User: The binder covers a largely hydrophobic surface of helices and strands on a MoaB/Mog domain-containing protein from Eubacteriales.

Target: MRAEIISVGTEILLGDIVNTNAQFLAKELAAIGIAVYNQTVVGDNEERMLKAFKNAFEKCDLIVTTEVRC

Starting minibinder: GLPFPFVIAFIRPRARRSSRLGPFQVLIEPVESDEDARAFVRSLRPRIRPGRAVSLSARLRAVLEAMRLARRDPSRSYEIEVPPQ

Structure prediction before any mutation:
């Protein structure tokens, strides 16, 4: 089973934040035998967000999404 | 401010020898700690099962609805099964 993590957040694209939520989720998924093949960061923009999900649906069986705020 | 995450899982089941696919599921959980996130991830494995095919457009609409629900009430859990179409 393949997974992608998509992180959504306006502030995360501005640069200085380590995405610890995605790192933690990837480690926990691996611990239960689910490989994270890709991690994607996308701003809170509907068109860009849907494009990221469309691409992920083509490659992965599981998408795990979180939101990061500052 | 600290992150106030929720976690959303979009699960497309895999069919191997059958035309049946598992339901396209959307699970939304509040996550306030590492323990919440760990528990959520551990809950995903038994949800992976054969179910029905769901169109890409229906899946993308479910993404928008899931984000809307999670942002409106981040303290609430949701489970959504998306019908085939």
């Amino acid at each position: 089973m393949r997974a992608e993590i998509i992180s959504v957040g306006t502030e995360i694209l501005l640069g200085d934040i380590v995405n610890t939520n995605a790192q933690f989720l990837a480690k926990e998924l691996a611990a239960i035998g689910i490989a994270v093949y890709n991690q994607t960061v996308v701003g809170d923009n509907e068109e860009r967000m849907l494009k990221a999900f469309k691409n992920a649906f083509e490659k992965c069986d599981l998408i795990v999404t979180t939101e990061v705020r500052c | 401010g600290l992150p106030f995450p929720f976690v959303i899982a979009f699960i497309r089941p895999r069919a191997r020898r059958s035309s049946r696919l598992g339901p396209f599921q959307v699970l939304i959980e509040p996550v306030e700690s590492d323990e919440d996130a760990r528990a959520f991830v551990r809950s995903l494995r038994p949800r992976i099962r054969p179910g029905r095919a769901v169109s890409l457009s229906a899946r993308l609409r479910a993404v928008l609805e899931a984000m809307r629900l999670a942002r409106r009430d981040p303290s609430r859990s949701y489970e959504i099964e998306v019908p085939p179409q």

How do they fit together?

Model: The binder's first strand pairs with the target's strand around I63 and T65. Its first helix lies against target F24, E28 and I32, its second against L50, F53 and F57. All structures and outcomes here are computed predictions, not laboratory measurements.

User: With that as the baseline, what does V63R/R71V do in the second helix?

Model: Computed binding drops sharply. Binder V63 sits against target L50, F53 and F57, while R71 forms salt bridges with target D44 and E67. The candidate cannot be placed reliably, but burying a charge while removing salt bridges is a plausible cause.

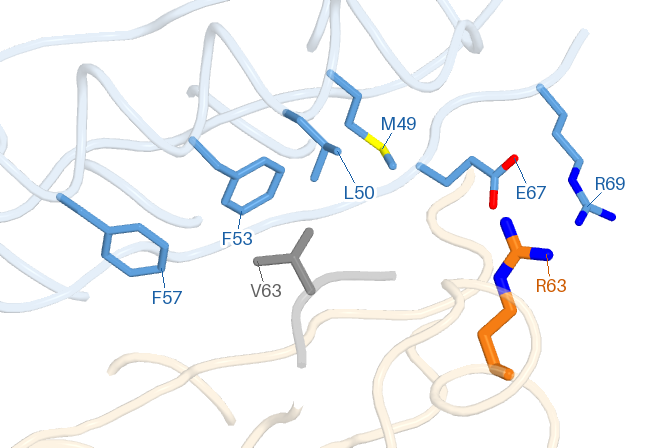
V63R overlaid on the earlier pose near target L50, F53 and F57, with the old side chain gray, the new orange and target residues blue. The close-ups each come from a single predicted structure, whose polar contacts are dashed; the text goes by what most predictions agree on, which may be fewer bonds.

User: And I8W/F10L, in the first strand?

Model: The modelled interaction is about unchanged, so the baseline stays. Both positions keep their backbone hydrogen bonds. Tryptophan adds packing against target M49, F53 and T65, and leucine retains phenylalanine's partners, F53, F57 and I63. Gains and losses may cancel.

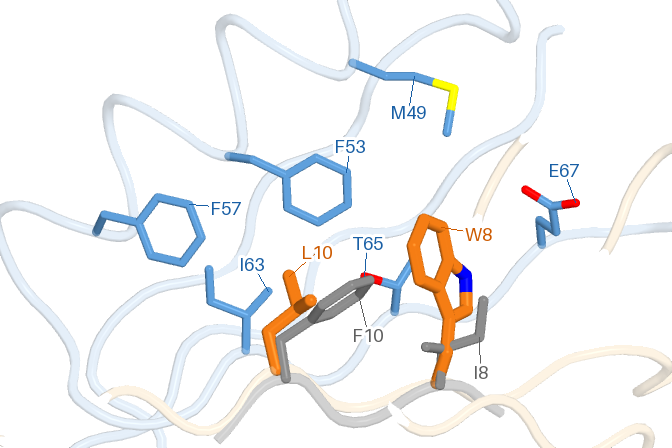
I8W/F10L beside target M49, F53, F57, I63 and T65.

User: What about F6M/V41A?

Model: The modelled interface deteriorates. In the strand, methionine trades packing on target E67 for a backbone hydrogen bond. In the first helix, alanine hardly reaches target E28, L29 and I32, which valine contacts, probably leaving a hydrophobic gap.

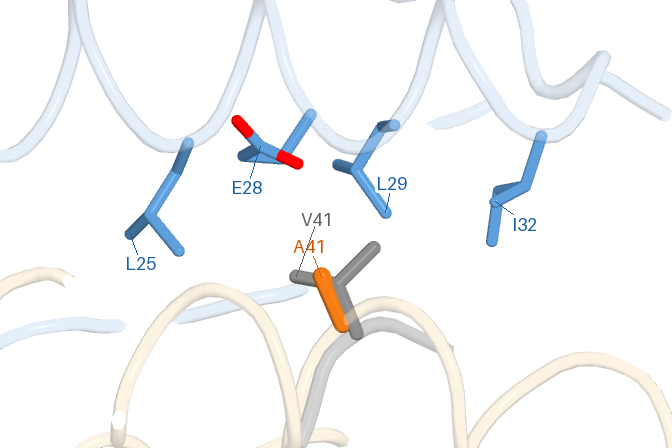
V41A facing target L25, E28, L29 and I32.

User: How does F6Y/M67F fare?

Model: Computed binding goes up, and this candidate becomes the baseline. Tyrosine still rests on target E67, and its hydroxyl allows a hydrogen bond there. In the second helix, phenylalanine keeps methionine's contacts with target V8 and M49 and adds F53 and T65, apparently filling the pocket more fully. Either mutation could be responsible.

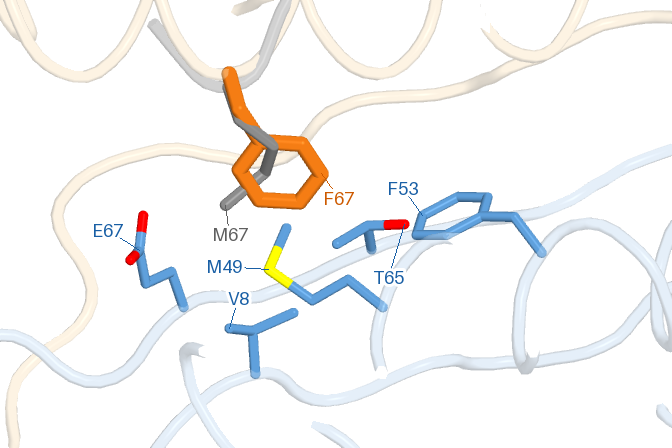
M67F among target V8, M49, F53 and T65.

User: What happens with P3N/V41I?

Model: The pair is predicted to be harmless, without displacing the baseline. Binder loop position 3 only grazes the target either way. Isoleucine adds target L25 and V64 to valine's contacts, but binder F10 and L56 lose target F57, perhaps offsetting that.

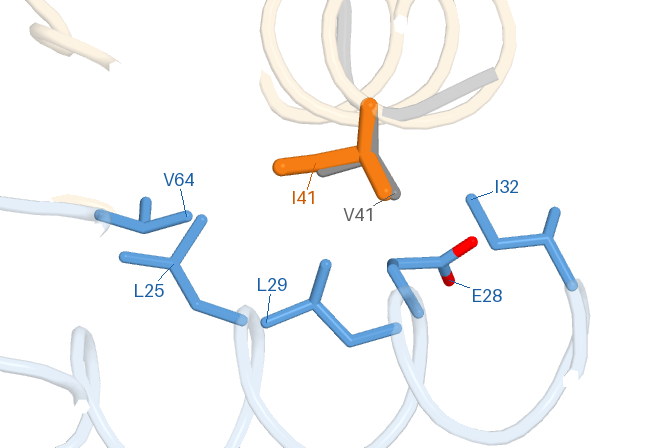
V41I near target L25, E28, L29, I32 and V64.

User: And V7T/F67M?

Model: The modelled interaction gets weaker. Threonine in the strand contacts target V64, which valine only brushes. Methionine holds target M49 and F53 but gives up V8 and T65. That suggests the ring matters, though threonine may contribute to the decline.

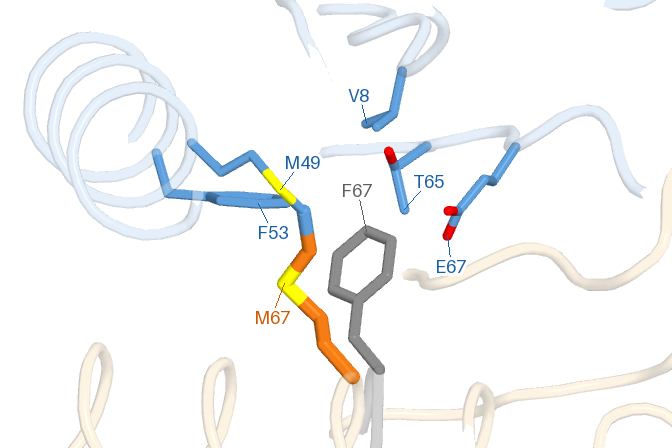
F67M beside target V8, M49, F53 and T65.

User: What does L56M/L60M do in the second helix?

Model: It is inferior by the score. Both positions still meet target K54 and F57, and position 60 keeps L50 and F53 too, so the contacts do not explain it. Methionine's greater flexibility is one possible cost.

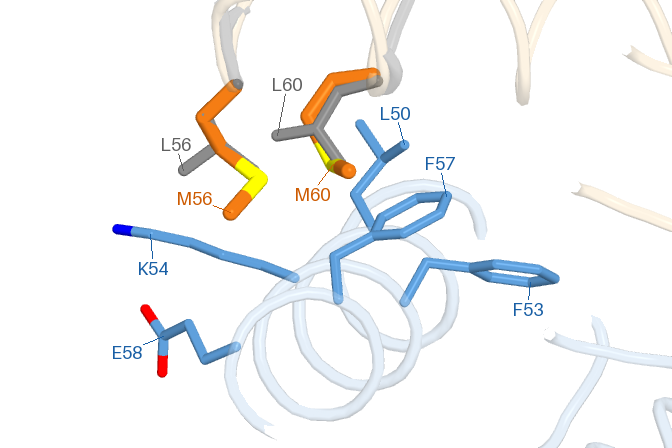
L56M/L60M against target L50, F53, K54 and F57.

User: How about F10Y/L60I?

Model: Computed binding goes down. Tyrosine keeps target F53 and I63 but exchanges F57 for T65, and its hydroxyl may suit these nonpolar surroundings poorly. Isoleucine, branched nearer the backbone than leucine, loses target F53 and K54.

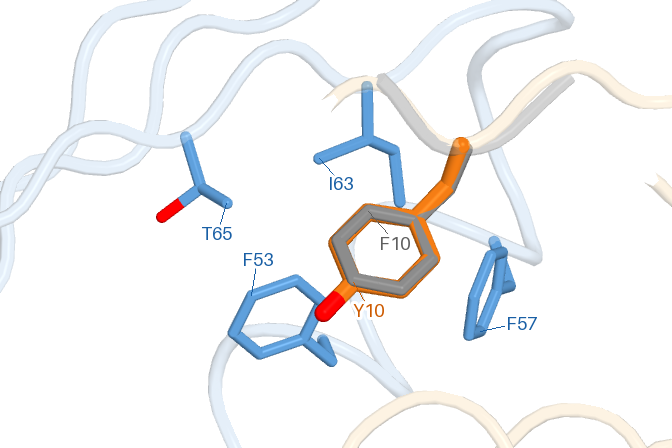
F10Y near target F53, F57, I63 and T65.

User: And F10W/R45K?

Model: This pair is predicted to be harmful. Tryptophan likewise shifts from target F57 to T65, with strand pairing intact. Lysine in the first helix contacts target I32 and hydrogen-bonds to its backbone, where the baseline's arginine is scarcely engaged. Position 10 may have little room beyond phenylalanine, although neither larger ring appears alone.

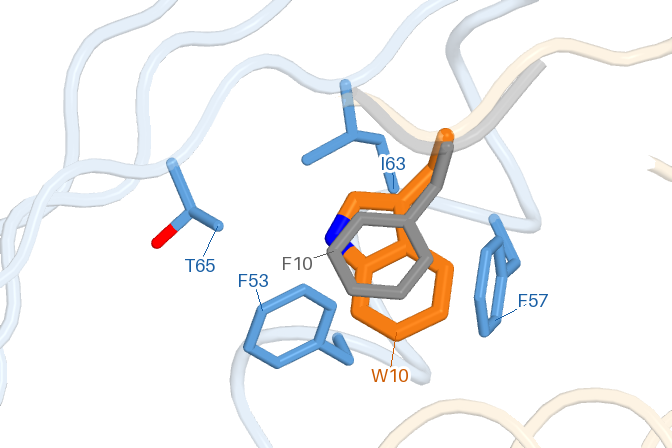
F10W near target F53, F57, I63 and T65.

User: What comes of F24D/L60V?

Model: The modelled interface gets worse. Binder F24, in the second strand, lies against target F57, whereas aspartate finds no stable partner. Valine keeps target L50 and K54 but loses F53 and F57. Both mutations strip hydrophobic cover from that aromatic patch, a likely cost.

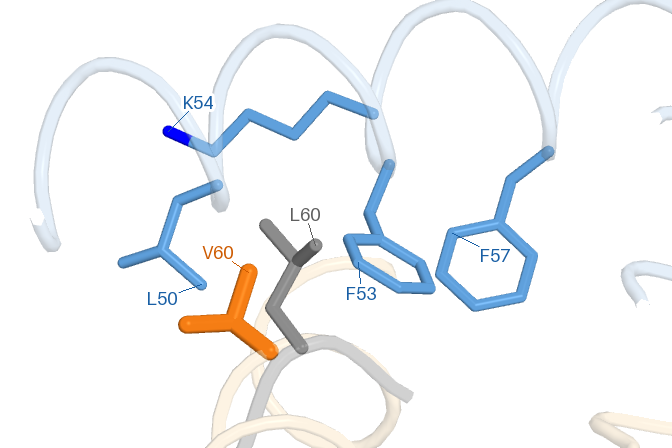
L60V facing target L50, F53, K54 and F57.

User: What about L2Q/R14M, in the loops?

Model: Predicted binding falls. Glutamine replaces leucine's packing on target N21 with hydrogen bonds to V18 and N21. Methionine loses arginine's contacts with target M1 and D61, including the D61 salt bridge, which may outweigh the new bonds.

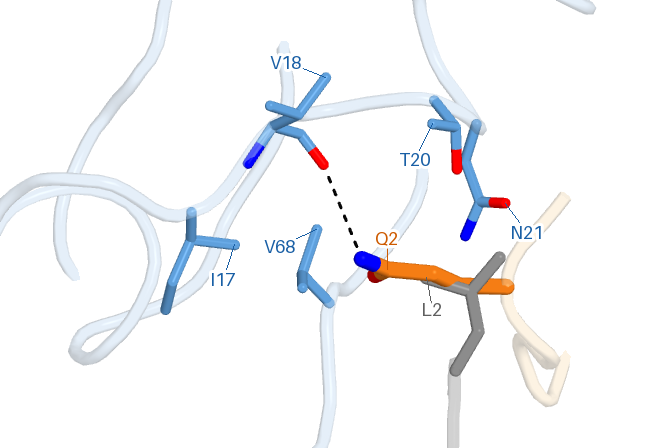
L2Q near target V18, T20 and N21.

User: And Y6V/F67Q?

Model: The modelled interaction weakens. Valine loses tyrosine's hydrogen bond and nearly all its contact with target E67. Polar glutamine retains only target M49 of phenylalanine's partners, presumably a poor match for a mostly nonpolar pocket.

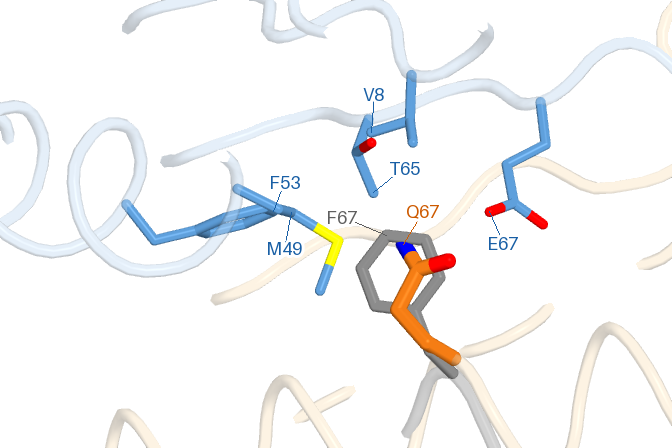
F67Q beside target V8, M49, F53 and T65.

User: How does R12Q/V41I do?

Model: The modelled interface improves, making this the new baseline. In the loop after the first strand, glutamine gives up arginine's salt bridge to target D61 but keeps the backbone pairing, packs against F57 and hydrogen-bonds to the backbones of F57 and C60. Isoleucine gains target L25 and V64 while losing I32. Since V41I brings no predicted gain alongside P3N, glutamine may matter more, but it is not isolated.

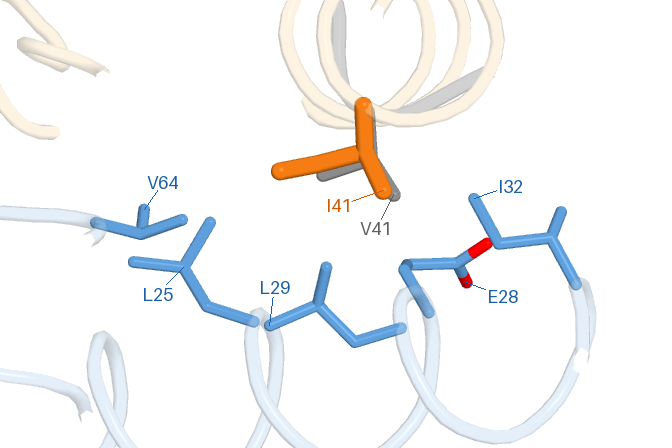
V41I among target L25, E28, L29, I32 and V64.

User: What does V7I/P83Y do?

Model: Computed binding holds about level, and the baseline stands. Like valine, isoleucine only skims target L25, V64 and T65. Binder position 83, in the terminal loop, has no lasting target contact with either residue.

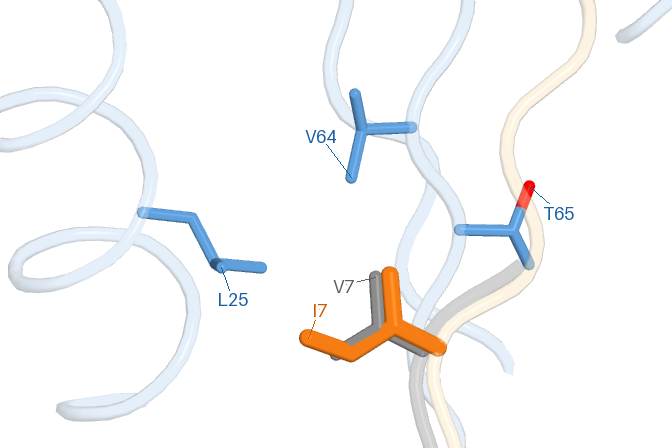
V7I near target L25, V64 and T65.

User: And P3N/D34E?

Model: They are predicted to be neutral and are not kept. Asparagine gains a backbone hydrogen bond to target N21, which proline barely meets. In the first helix, glutamate rests on target F24 as aspartate does, preserving charge and contact.

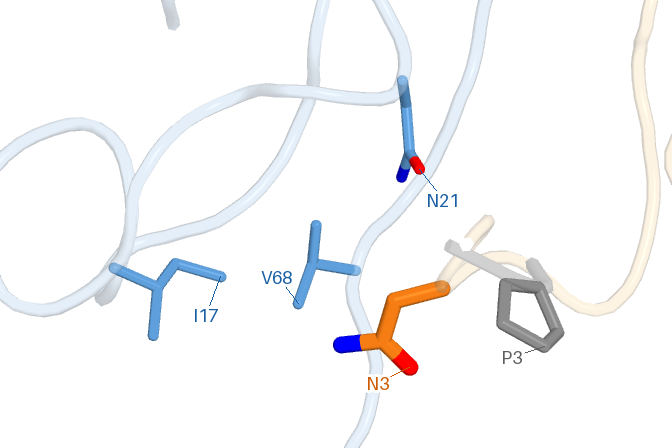
P3N near target I17, N21 and V68.

User: What about L2N/L60Y?

Model: The modelled interaction stays much the same, as does the baseline. Asparagine loses leucine's faint contact with target T20 and N21. Tyrosine keeps target L50 and F57 and adds K54, so position 60 seems able to accommodate a ring.

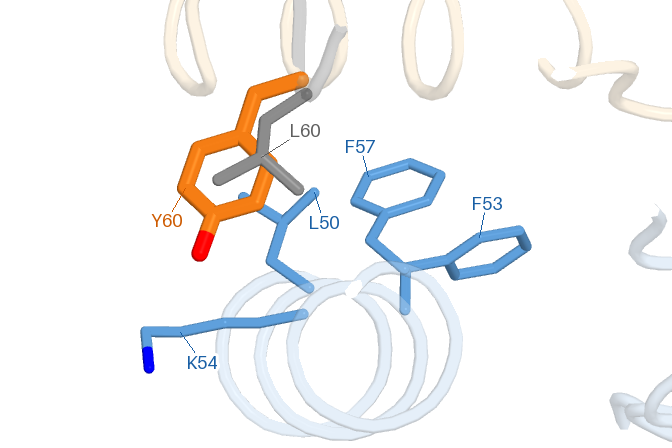
L60Y against target L50, F53, K54 and F57.

User: Which design is best overall?

Model: The one carrying F6Y/R12Q/V41I/M67F. Its predicted binding is far stronger than the starting design's, and its interface is modelled with confidence.

Final sequence: GLPFPYVIAFIQPRARRSSRLGPFQVLIEPVESDEDARAFIRSLRPRIRPGRAVSLSARLRAVLEAFRLARRDPSRSYEIEVPPQ

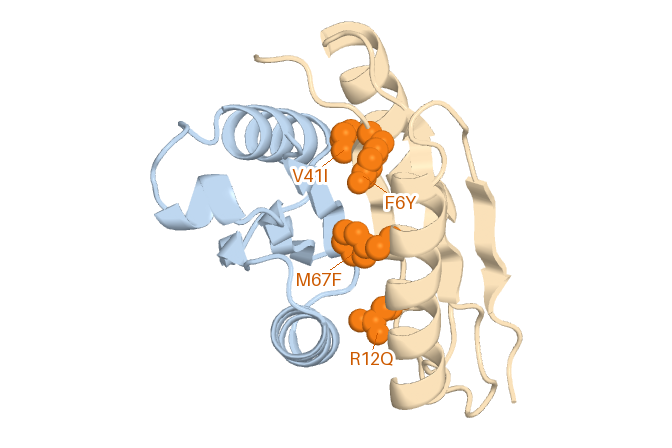
The final complex, target pale blue and binder pale orange, with side chains that differ from the start as orange spheres.

User: So what does this target want from a binder?

Model: Most mutations come in pairs, so individual preferences are inferences. The predictions favor a strand paired through binder positions 8, 10 and 12 with target T65, I63 and D61, flanked by hydrophobic packing. They favor phenylalanine at binder 67 for the pocket of target V8, M49, F53 and T65, and valine or isoleucine at 41 against target E28 and L29. Target F57 and its neighbors suit binder F10, F24, L56, V63 and leucine or tyrosine at 60.

Around that core, the favored polar residues are binder Y6 for target E67, Q12 for the backbone of target F57 and C60, and arginines at 14 and 71 for target D61, D44 and E67.

The predictions argue against charge at binder 24 or 63, alanine at 41, larger rings at 10, methionine or glutamine at 67, and methionine, isoleucine or valine at 60.